An exposed patch of aromatic and aliphatic side chains poses a problem of fit: a binder has to cover the greasy surface closely without burying the polar groups around it unpaired. The site on this DUF192 domain-containing protein from bacteria is such a patch, with arginines at its margins, and the binder is a nanobody. Structures and outcomes alike are computed, so every verdict comes from a prediction and none from an experiment.

Target: MTAHNLTKGRVIAARVIKAESLRDRMRGLLGRDSMAADEGLWIAPCPQIHTFFMRFAIDVVFLDRELRVVRVAEDLGPWRLCPWLPWDLSAHSVLELKGGVLKGSVRVGDRIEFRG

Starting nanobody: QVQLQESGGGLEQPGGSLRLSCATSGVIFGIVVLGWYRQAPGKQRELVATFILGDIILYADFVEGRFTISRDNAKNTVYLQMNGLRPEDTAVYYCHAARIIDEEGTAKQYWGQGTQVTVSS

The predicted pose of the binder on its target:
Amino acid sequence: MTAHNLTKGRVIAARVIKAESLRDRMRGLLGRDSMAADEGLWIAPCPQIHTFFMRFAIDVVFLDRELRVVRVAEDLGPWRLCPWLPWDLSAHSVLELKGGVLKGSVRVGDRIEFRG
Amino acid sequence: QVQLQESGGGLEQPGGSLRLSCATSGVIFGIVVLGWYRQAPGKQRELVATFILGDIILYADFVEGRFTISRDNAKNTVYLQMNGLRPEDTAVYYCHAARIIDEEGTAKQYWGQGTQVTVSS
Repeated sequence: MTAHNLTKGRVIAARVIKAESLRDRMRGLLGRDSMAADEGLWIAPCPQIHTFFMRFAIDVVFLDRELRVVRVAEDLGPWRLCPWLPWDLSAHSVLELKGGVLKGSVRVGDRIEFRG
Repeated sequence: QVQLQESGGGLEQPGGSLRLSCATSGVIFGIVVLGWYRQAPGKQRELVATFILGDIILYADFVEGRFTISRDNAKNTVYLQMNGLRPEDTAVYYCHAARIIDEEGTAKQYWGQGTQVTVSS
């Protein structure tokens, strides 16, 4: 599927996989050495992510139930828990991308759509 | 500021058992990963078993059900029960922890000094 930023009129990632099962949501990107620039992993439900044991940085878009951006974490390196604090857990899902691909192109308040 | 002390290593026969212990002390609030790695001579350190975010347990594939991680929160101790030992399990076993150290969710890693496990061939 493709992730679109409706607010900005742009494609975010052309090859998005949705992780829905408990196993897939828990596994995430574990064991991988990299991501492609057009690749994305959409994890739902998922209000919080960690990068424990990861080998590369990612960009992360946190989405509410209406797919509105509530948080963006760019270049999130290994060994992070995001968000850490409980009052920051407003997201329903996350979109994980290769580190450095966003470059400020997604902002809090933007509306996202997944097509395909 | 997290101290990890391993014990329980030693020499064992193939098929034998050992129980490793790791006592945690110092600043233990915010530990989100706590478990075991190993390193054989000339090899990279590799994950064996770990707790993640309290209750999630992850085992490496080579464990094949032979090892069990457990803990006693009252004693701040994590254990690795190692059964069905093989010569390829020979390594230094390290206790490992990761603790969140800031509001951005940065996890700092801590390592014990290691305990030698030797399984005769």

Numbering runs sequentially along each chain, not by an antibody scheme, and all swaps are in the binder. In the starting model, CDR1 and CDR2 gather around target Phe52, and CDR2 also reaches target Phe53 and Met26. CDR3 lies along the target strand from Trp79 to Leu81, held by backbone hydrogen bonds. Each mutant is compared with the working design, the best so far.

With Glu103Thr and Gln109Arg in place, the binder is predicted to hold the target about as before. Both are in CDR3, where Thr103 still rests on target Leu85 and Arg109 on target Trp79. Neither contact seems sensitive to the change in charge. The starting sequence remains the working design.

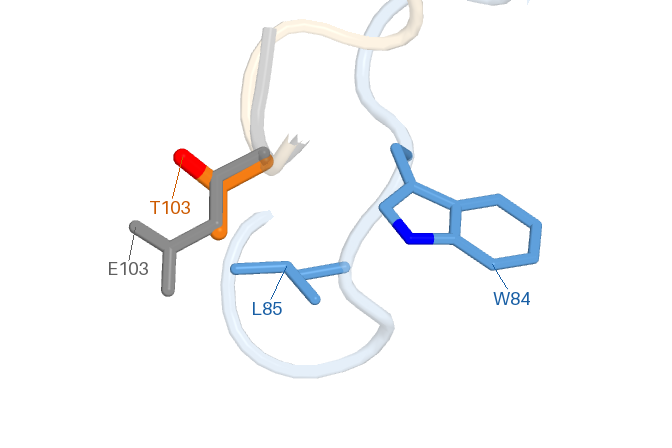
Glu103Thr near target Trp84 and Leu85, with the old side chain gray, the new one orange and target residues blue. These views use one predicted model apiece and draw its polar contacts as dashes; the description keeps to bonds found in a majority of the models.

In terms of predicted binding, Val32Thr with Leu53Gln is a large step backward. Val32 in CDR1 and Leu53 in CDR2 both lay against target Phe52, with Leu53 also reaching target Leu81. The mutant cannot be placed reliably, perhaps because polar groups now face a nonpolar surface.

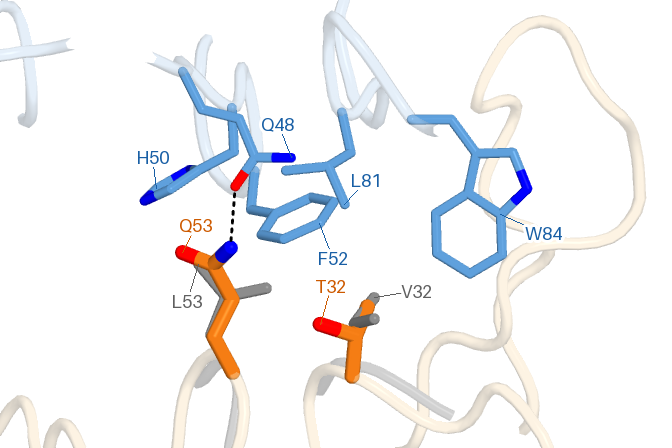
Val32Thr and Leu53Gln with target His50, Phe52 and Leu81.

For Asp102Trp and Glu104Lys in CDR3, computed affinity declines. Trp102 only grazes target Trp84 and Leu85, and position 104 loses its backbone hydrogen bond to target Arg80. Binder Val33 and Tyr37 gain target Phe53, but Leu53, Ile100 and Glu103 lose target Leu81, Trp84 and Leu85, respectively. The added bulk and charge seem to disturb the loop.

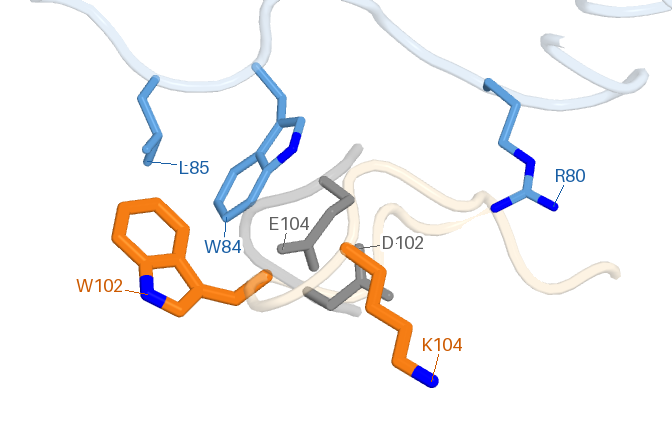
Asp102Trp and Glu104Lys with target Arg80, Trp84 and Leu85.

Next come Asp102Leu and Glu104Pro, and predicted affinity worsens sharply. Asp102 was only brushing target Trp84, while Glu104 made the backbone bond to target Arg80. Proline restricts the backbone and lacks an amide hydrogen, which could matter here, but there is no dependable model to inspect.

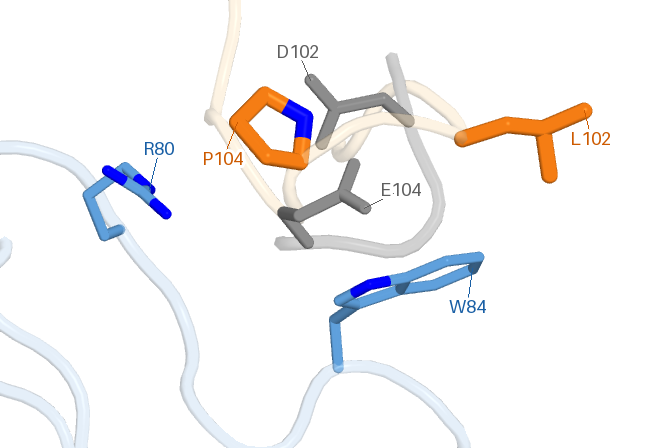
Asp102Leu and Glu104Pro with target Arg80 and Trp84.

After Val33Leu and Gln109Leu, the modelled interface is far less stable. Val33 in CDR1 had touched target Phe52, and Gln109 target Trp79. No convincing complex emerges, so extra hydrophobicity is not sufficient. Leucine may be too long for position 33, though either swap could be responsible.

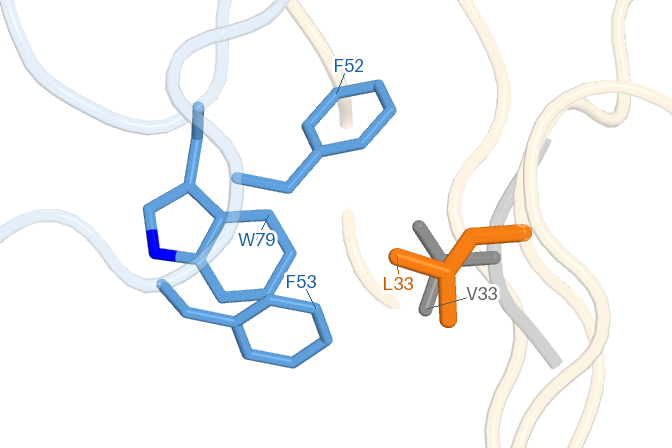
Val33Leu with target Phe52, Phe53 and Trp79.

Carrying Gly30Asn and Gln109Arg, the binder is predicted to bind more tightly. Gly30 in CDR1 had no consistent partner, whereas Asn30 lies against target Trp84. Arg109 stays on target Trp79. The new contact is a plausible source of the gain, since Arg109 was also in an earlier neutral pair. This mutant becomes the working design.

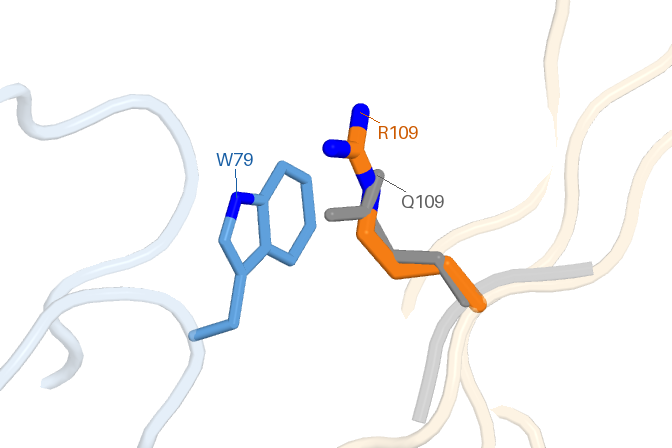
Gln109Arg beside target Trp79.

For predicted binding, Ile100Met with Asp102Glu is a step down. Met100 keeps target Leu81 and Trp84 and adds Phe52, while Glu102 still only skims target Trp84. Binder Thr106 gains packing and a hydrogen bond with target Arg80, but Asn30 loses Trp84. A longer list of contacts need not mean a better fit.

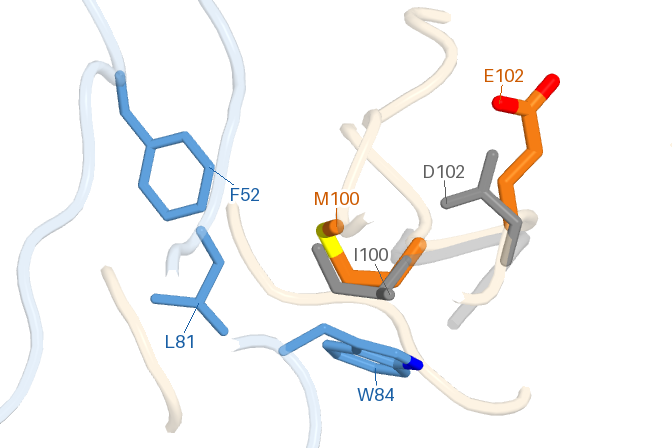
Ile100Met and Asp102Glu with target Phe52, Leu81 and Trp84.

Computed affinity for Ile56Leu with Arg109Gln is essentially unchanged. Leu56 in CDR2 meets target Met26 as isoleucine did, and Gln109 keeps target Trp79. This suggests again that arginine and glutamine serve about equally at 109. The working design keeps Ile56 and Arg109.

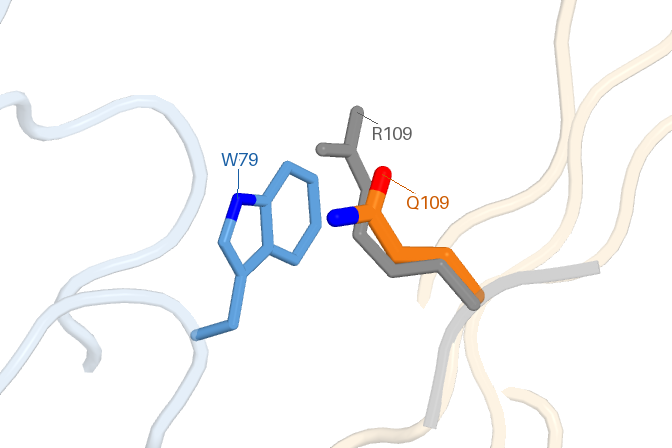
Arg109Gln beside target Trp79.

With Ile52Val and Arg109Ile, predicted affinity falls. Val52 in CDR2 retains target Phe52 and Phe53 and also touches His50, and Ile109 remains on target Trp79. No partner is lost, so the contacts do not explain the decline.

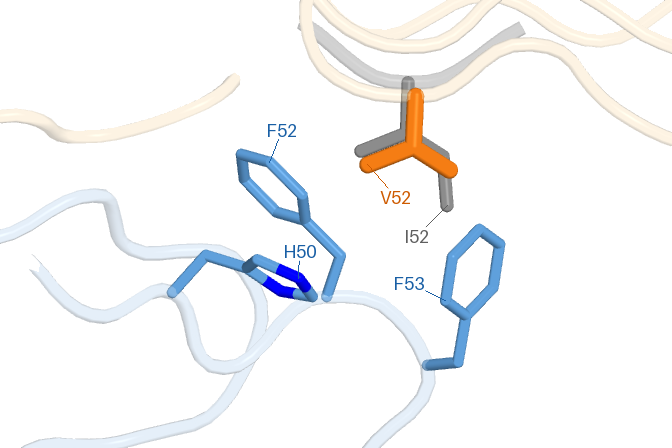
Ile52Val with target His50, Phe52 and Phe53.

The interface after Ile100Val and Glu104Pro is predicted to be less stable. The shorter Val100 keeps target Trp84 but no longer reaches Leu81. Pro104 gives up the backbone bond to target Arg80 and merely brushes Trp84. Either loss could loosen CDR3 from the strand.

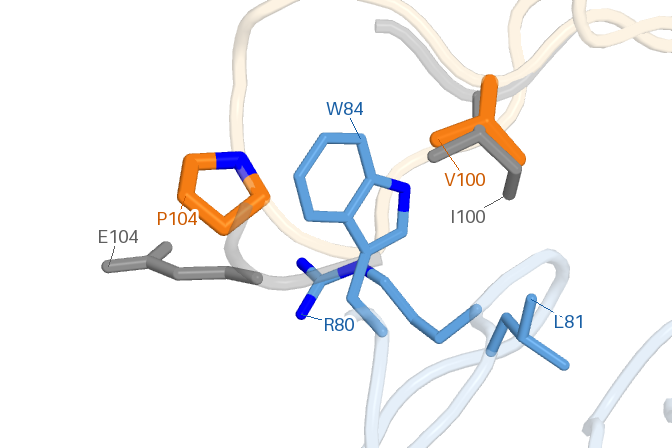
Ile100Val and Glu104Pro with target Arg80, Leu81 and Trp84.

Once Glu104Met and Arg109Tyr are introduced, the binder is expected to bind much more loosely. The swaps alter the residue bonded to target Arg80 and the one lying on target Trp79, and the mutant finds no trustworthy position. Losing an acid near an arginine might contribute, but the effects cannot be separated.

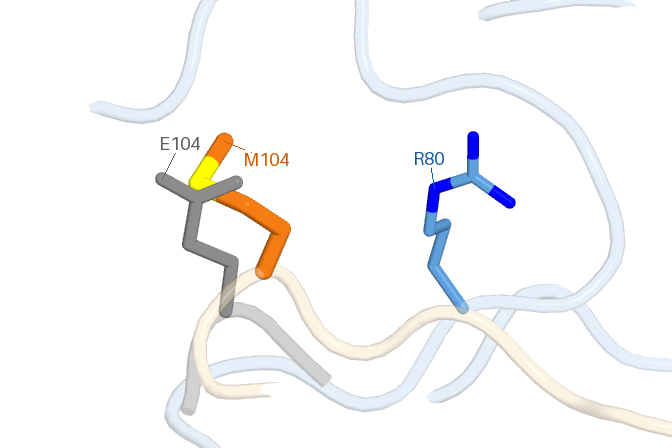
Glu104Met beside target Arg80.

In predicted binding, Leu58Tyr with Arg109Gln is neither a gain nor a loss. Leu58 in CDR2 touched target Leu30 and Phe53, whereas Tyr58 keeps only Leu30. Gln109 stays on target Trp79, and binder Ala107 picks up target Phe52. The changes may roughly cancel, and neither swap is kept.

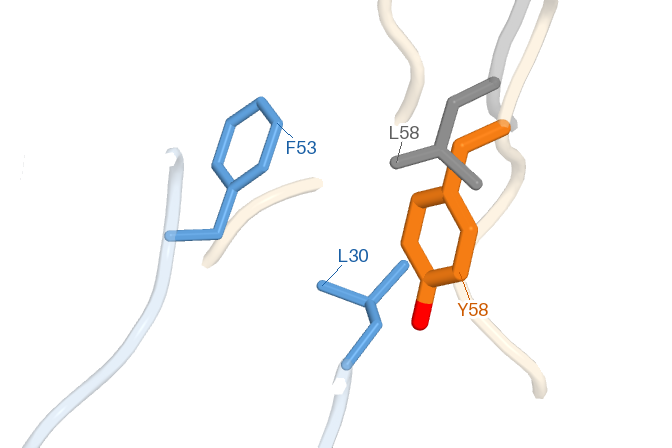
Leu58Tyr with target Leu30 and Phe53.

For Val33Tyr and Leu53Gln, computed affinity drops steeply. In the working design, Val33 sits against target Phe52 and Trp79, and Leu53 against target Leu81. The mutant has no reliable placement. Crowding at 33 and polarity at 53 would both fit the earlier results, though neither is tested alone.

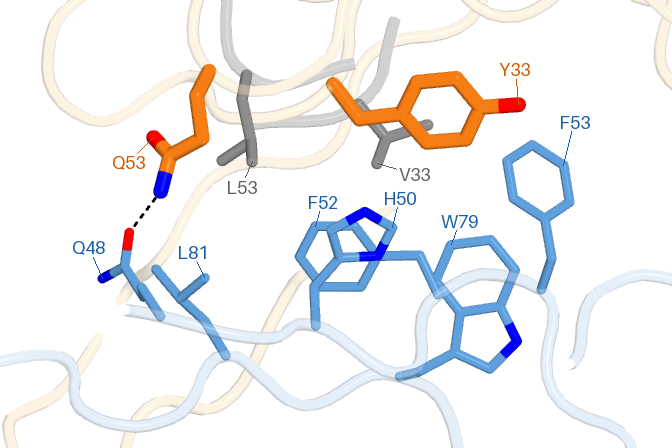
Val33Tyr and Leu53Gln with target Phe52, Phe53, Trp79 and Leu81.

Ile56Phe and Asp102Ile follow, and predicted affinity worsens. Phe56 stays on target Met26, and Ile102 forms a backbone hydrogen bond to target Trp84. Binder Ile100 gains target Phe52 and Thr106 gains target Arg80, but Asn30 and Ile100 both leave Trp84. Uncovering that ring may cost more than the new contacts return.

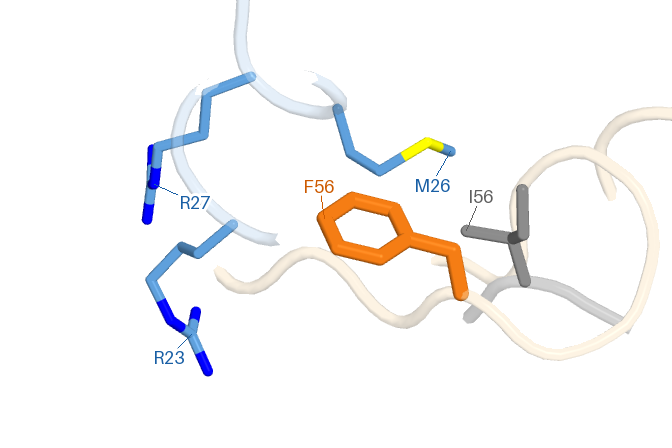
Ile56Phe with target Arg23, Met26 and Arg27.

After Ile56Glu and Leu58Tyr, the modelled interface is far more stable. Glu56 leaves target Met26 and lightly touches Arg23. Tyr58 gives up target Phe53 to lie across Met26, Arg27 and Leu30, and binder Ile52 also reaches Met26. Tyr58 brought no gain in its earlier pairing, so the swaps may cooperate, with the acid suiting the arginine-bearing helix and leaving room for the ring. Glu56 is not tested alone. Both swaps enter the working design.

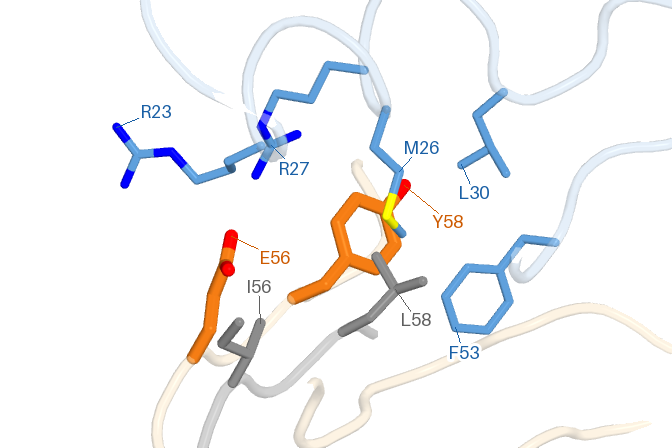
Ile56Glu and Leu58Tyr with target Arg23, Met26, Arg27, Leu30 and Phe53.

With Glu104Gly and Gly105Ser, the binder is predicted to bind far more loosely. Gly104 keeps the backbone bond to target Arg80, but Ser105 loses the main-chain pairing with target Leu81 and only skims Trp79 and Arg80. Binder Glu56, Glu103 and Thr106 gain contacts, while Asn30 leaves target Trp84 and both Ile52 and Tyr58 leave target Met26. The pairing may need a backbone shape that glycine at 105 adopts more easily.

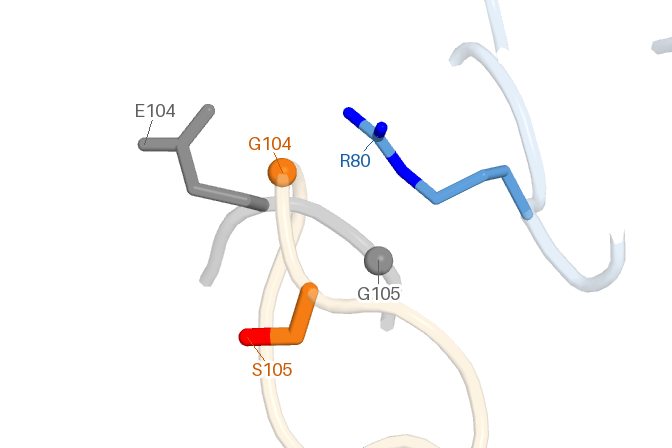
Glu104Gly and Gly105Ser near target Arg80, with the old binder laid onto the new pose.

For predicted binding, Tyr59Trp with Ala107Ser is a large setback. Tyr59 in CDR2 grazed target Arg27, and Trp59 has no lasting partner. Ser107 keeps the main-chain bond to target Trp79 but trades packing on that residue for another hydrogen bond to its backbone. Binder Tyr58 shifts from target Met26 and Arg27 to Phe53, and Ile52 also loses Met26, apparently weakening the hold on the helix.

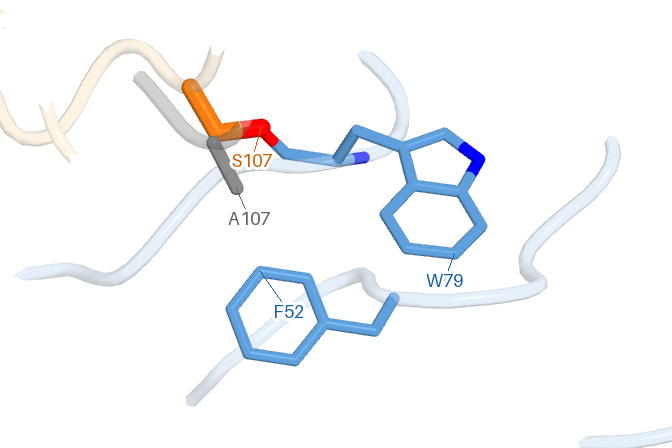
Ala107Ser with target Phe52 and Trp79.

Computed affinity for Leu53Ile with Ala107Ser is much lower. Ile53 keeps target Phe52 and Leu81 and adds His50, while Ser107 makes the same trade at target Trp79. Binder Glu56 moves onto target Met26, which Ile52 and Tyr58 both lose, and Tyr58 also leaves target Arg27. The repeated pattern points to the shared serine, without isolating it.

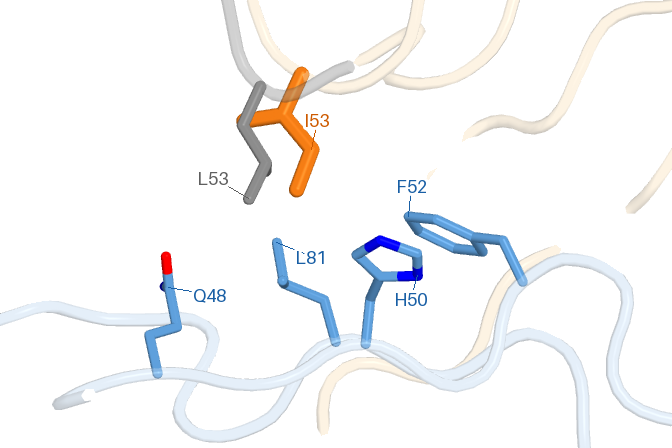
Leu53Ile with target His50, Phe52 and Leu81.

With Tyr59Arg and Ile100Glu, predicted affinity worsens greatly, and the complex cannot be modelled with confidence. Arg59 puts a positive charge where tyrosine brushed target Arg27. Glu100 puts a carboxylate where isoleucine covered target Leu81 and Trp84. Repulsion and the cost of burying a charge are both plausible causes.

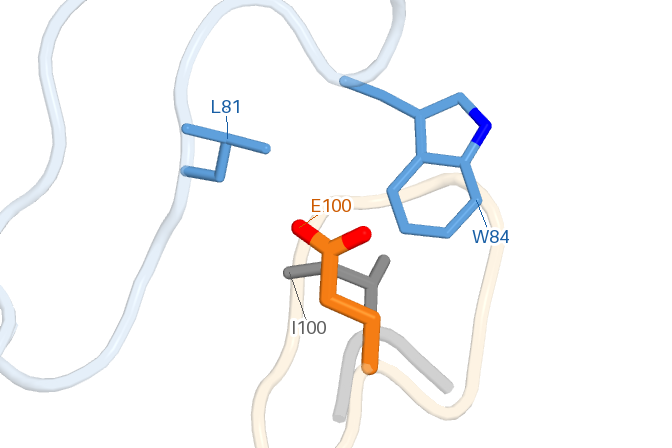
Ile100Glu with target Leu81 and Trp84.

The best design overall carries Gly30Asn, Ile56Glu, Leu58Tyr and Gln109Arg. It is predicted to bind far better than the start, with moderate confidence in the modelled interface.

Final nanobody: QVQLQESGGGLEQPGGSLRLSCATSGVIFNIVVLGWYRQAPGKQRELVATFILGDEIYYADFVEGRFTISRDNAKNTVYLQMNGLRPEDTAVYYCHAARIIDEEGTAKRYWGQGTQVTVSS

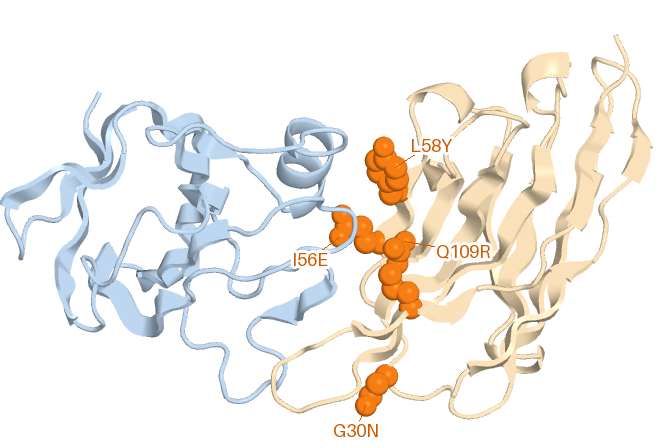
The whole final complex, target pale blue and binder pale orange, with side chains that differ from the start as orange spheres.

Because every mutant pairs its swaps, preferences at single positions remain inferences. Around target Phe52 and Phe53, the predictions favor compact nonpolar side chains: binder Val32, Val33, Ile52 and Leu53, supported by Tyr37, Leu47 and Thr50. Along the target strand from Trp79 to Leu81, they favor keeping the backbone bonds of binder Glu104, Gly105 and Ala107. Target Trp79 is covered by binder His96, Ala98, Ala107 and either arginine or glutamine at 109, while target Trp84 is best met by Asn30 and Ile100. At the target helix, the favored combination is binder Glu56 near Arg23 and Tyr58 across Met26, Arg27 and Leu30, with framework Asp61 forming a salt bridge to Arg27.

The predictions disfavor mutants with more bulk at binder position 33, polar groups at 32, 53 or 107, a charge at 100, or replacements for Tyr59, Asp102, Glu104 or Gly105. They also count against gaining scattered contacts at the expense of the packing on target Trp84 and the helix.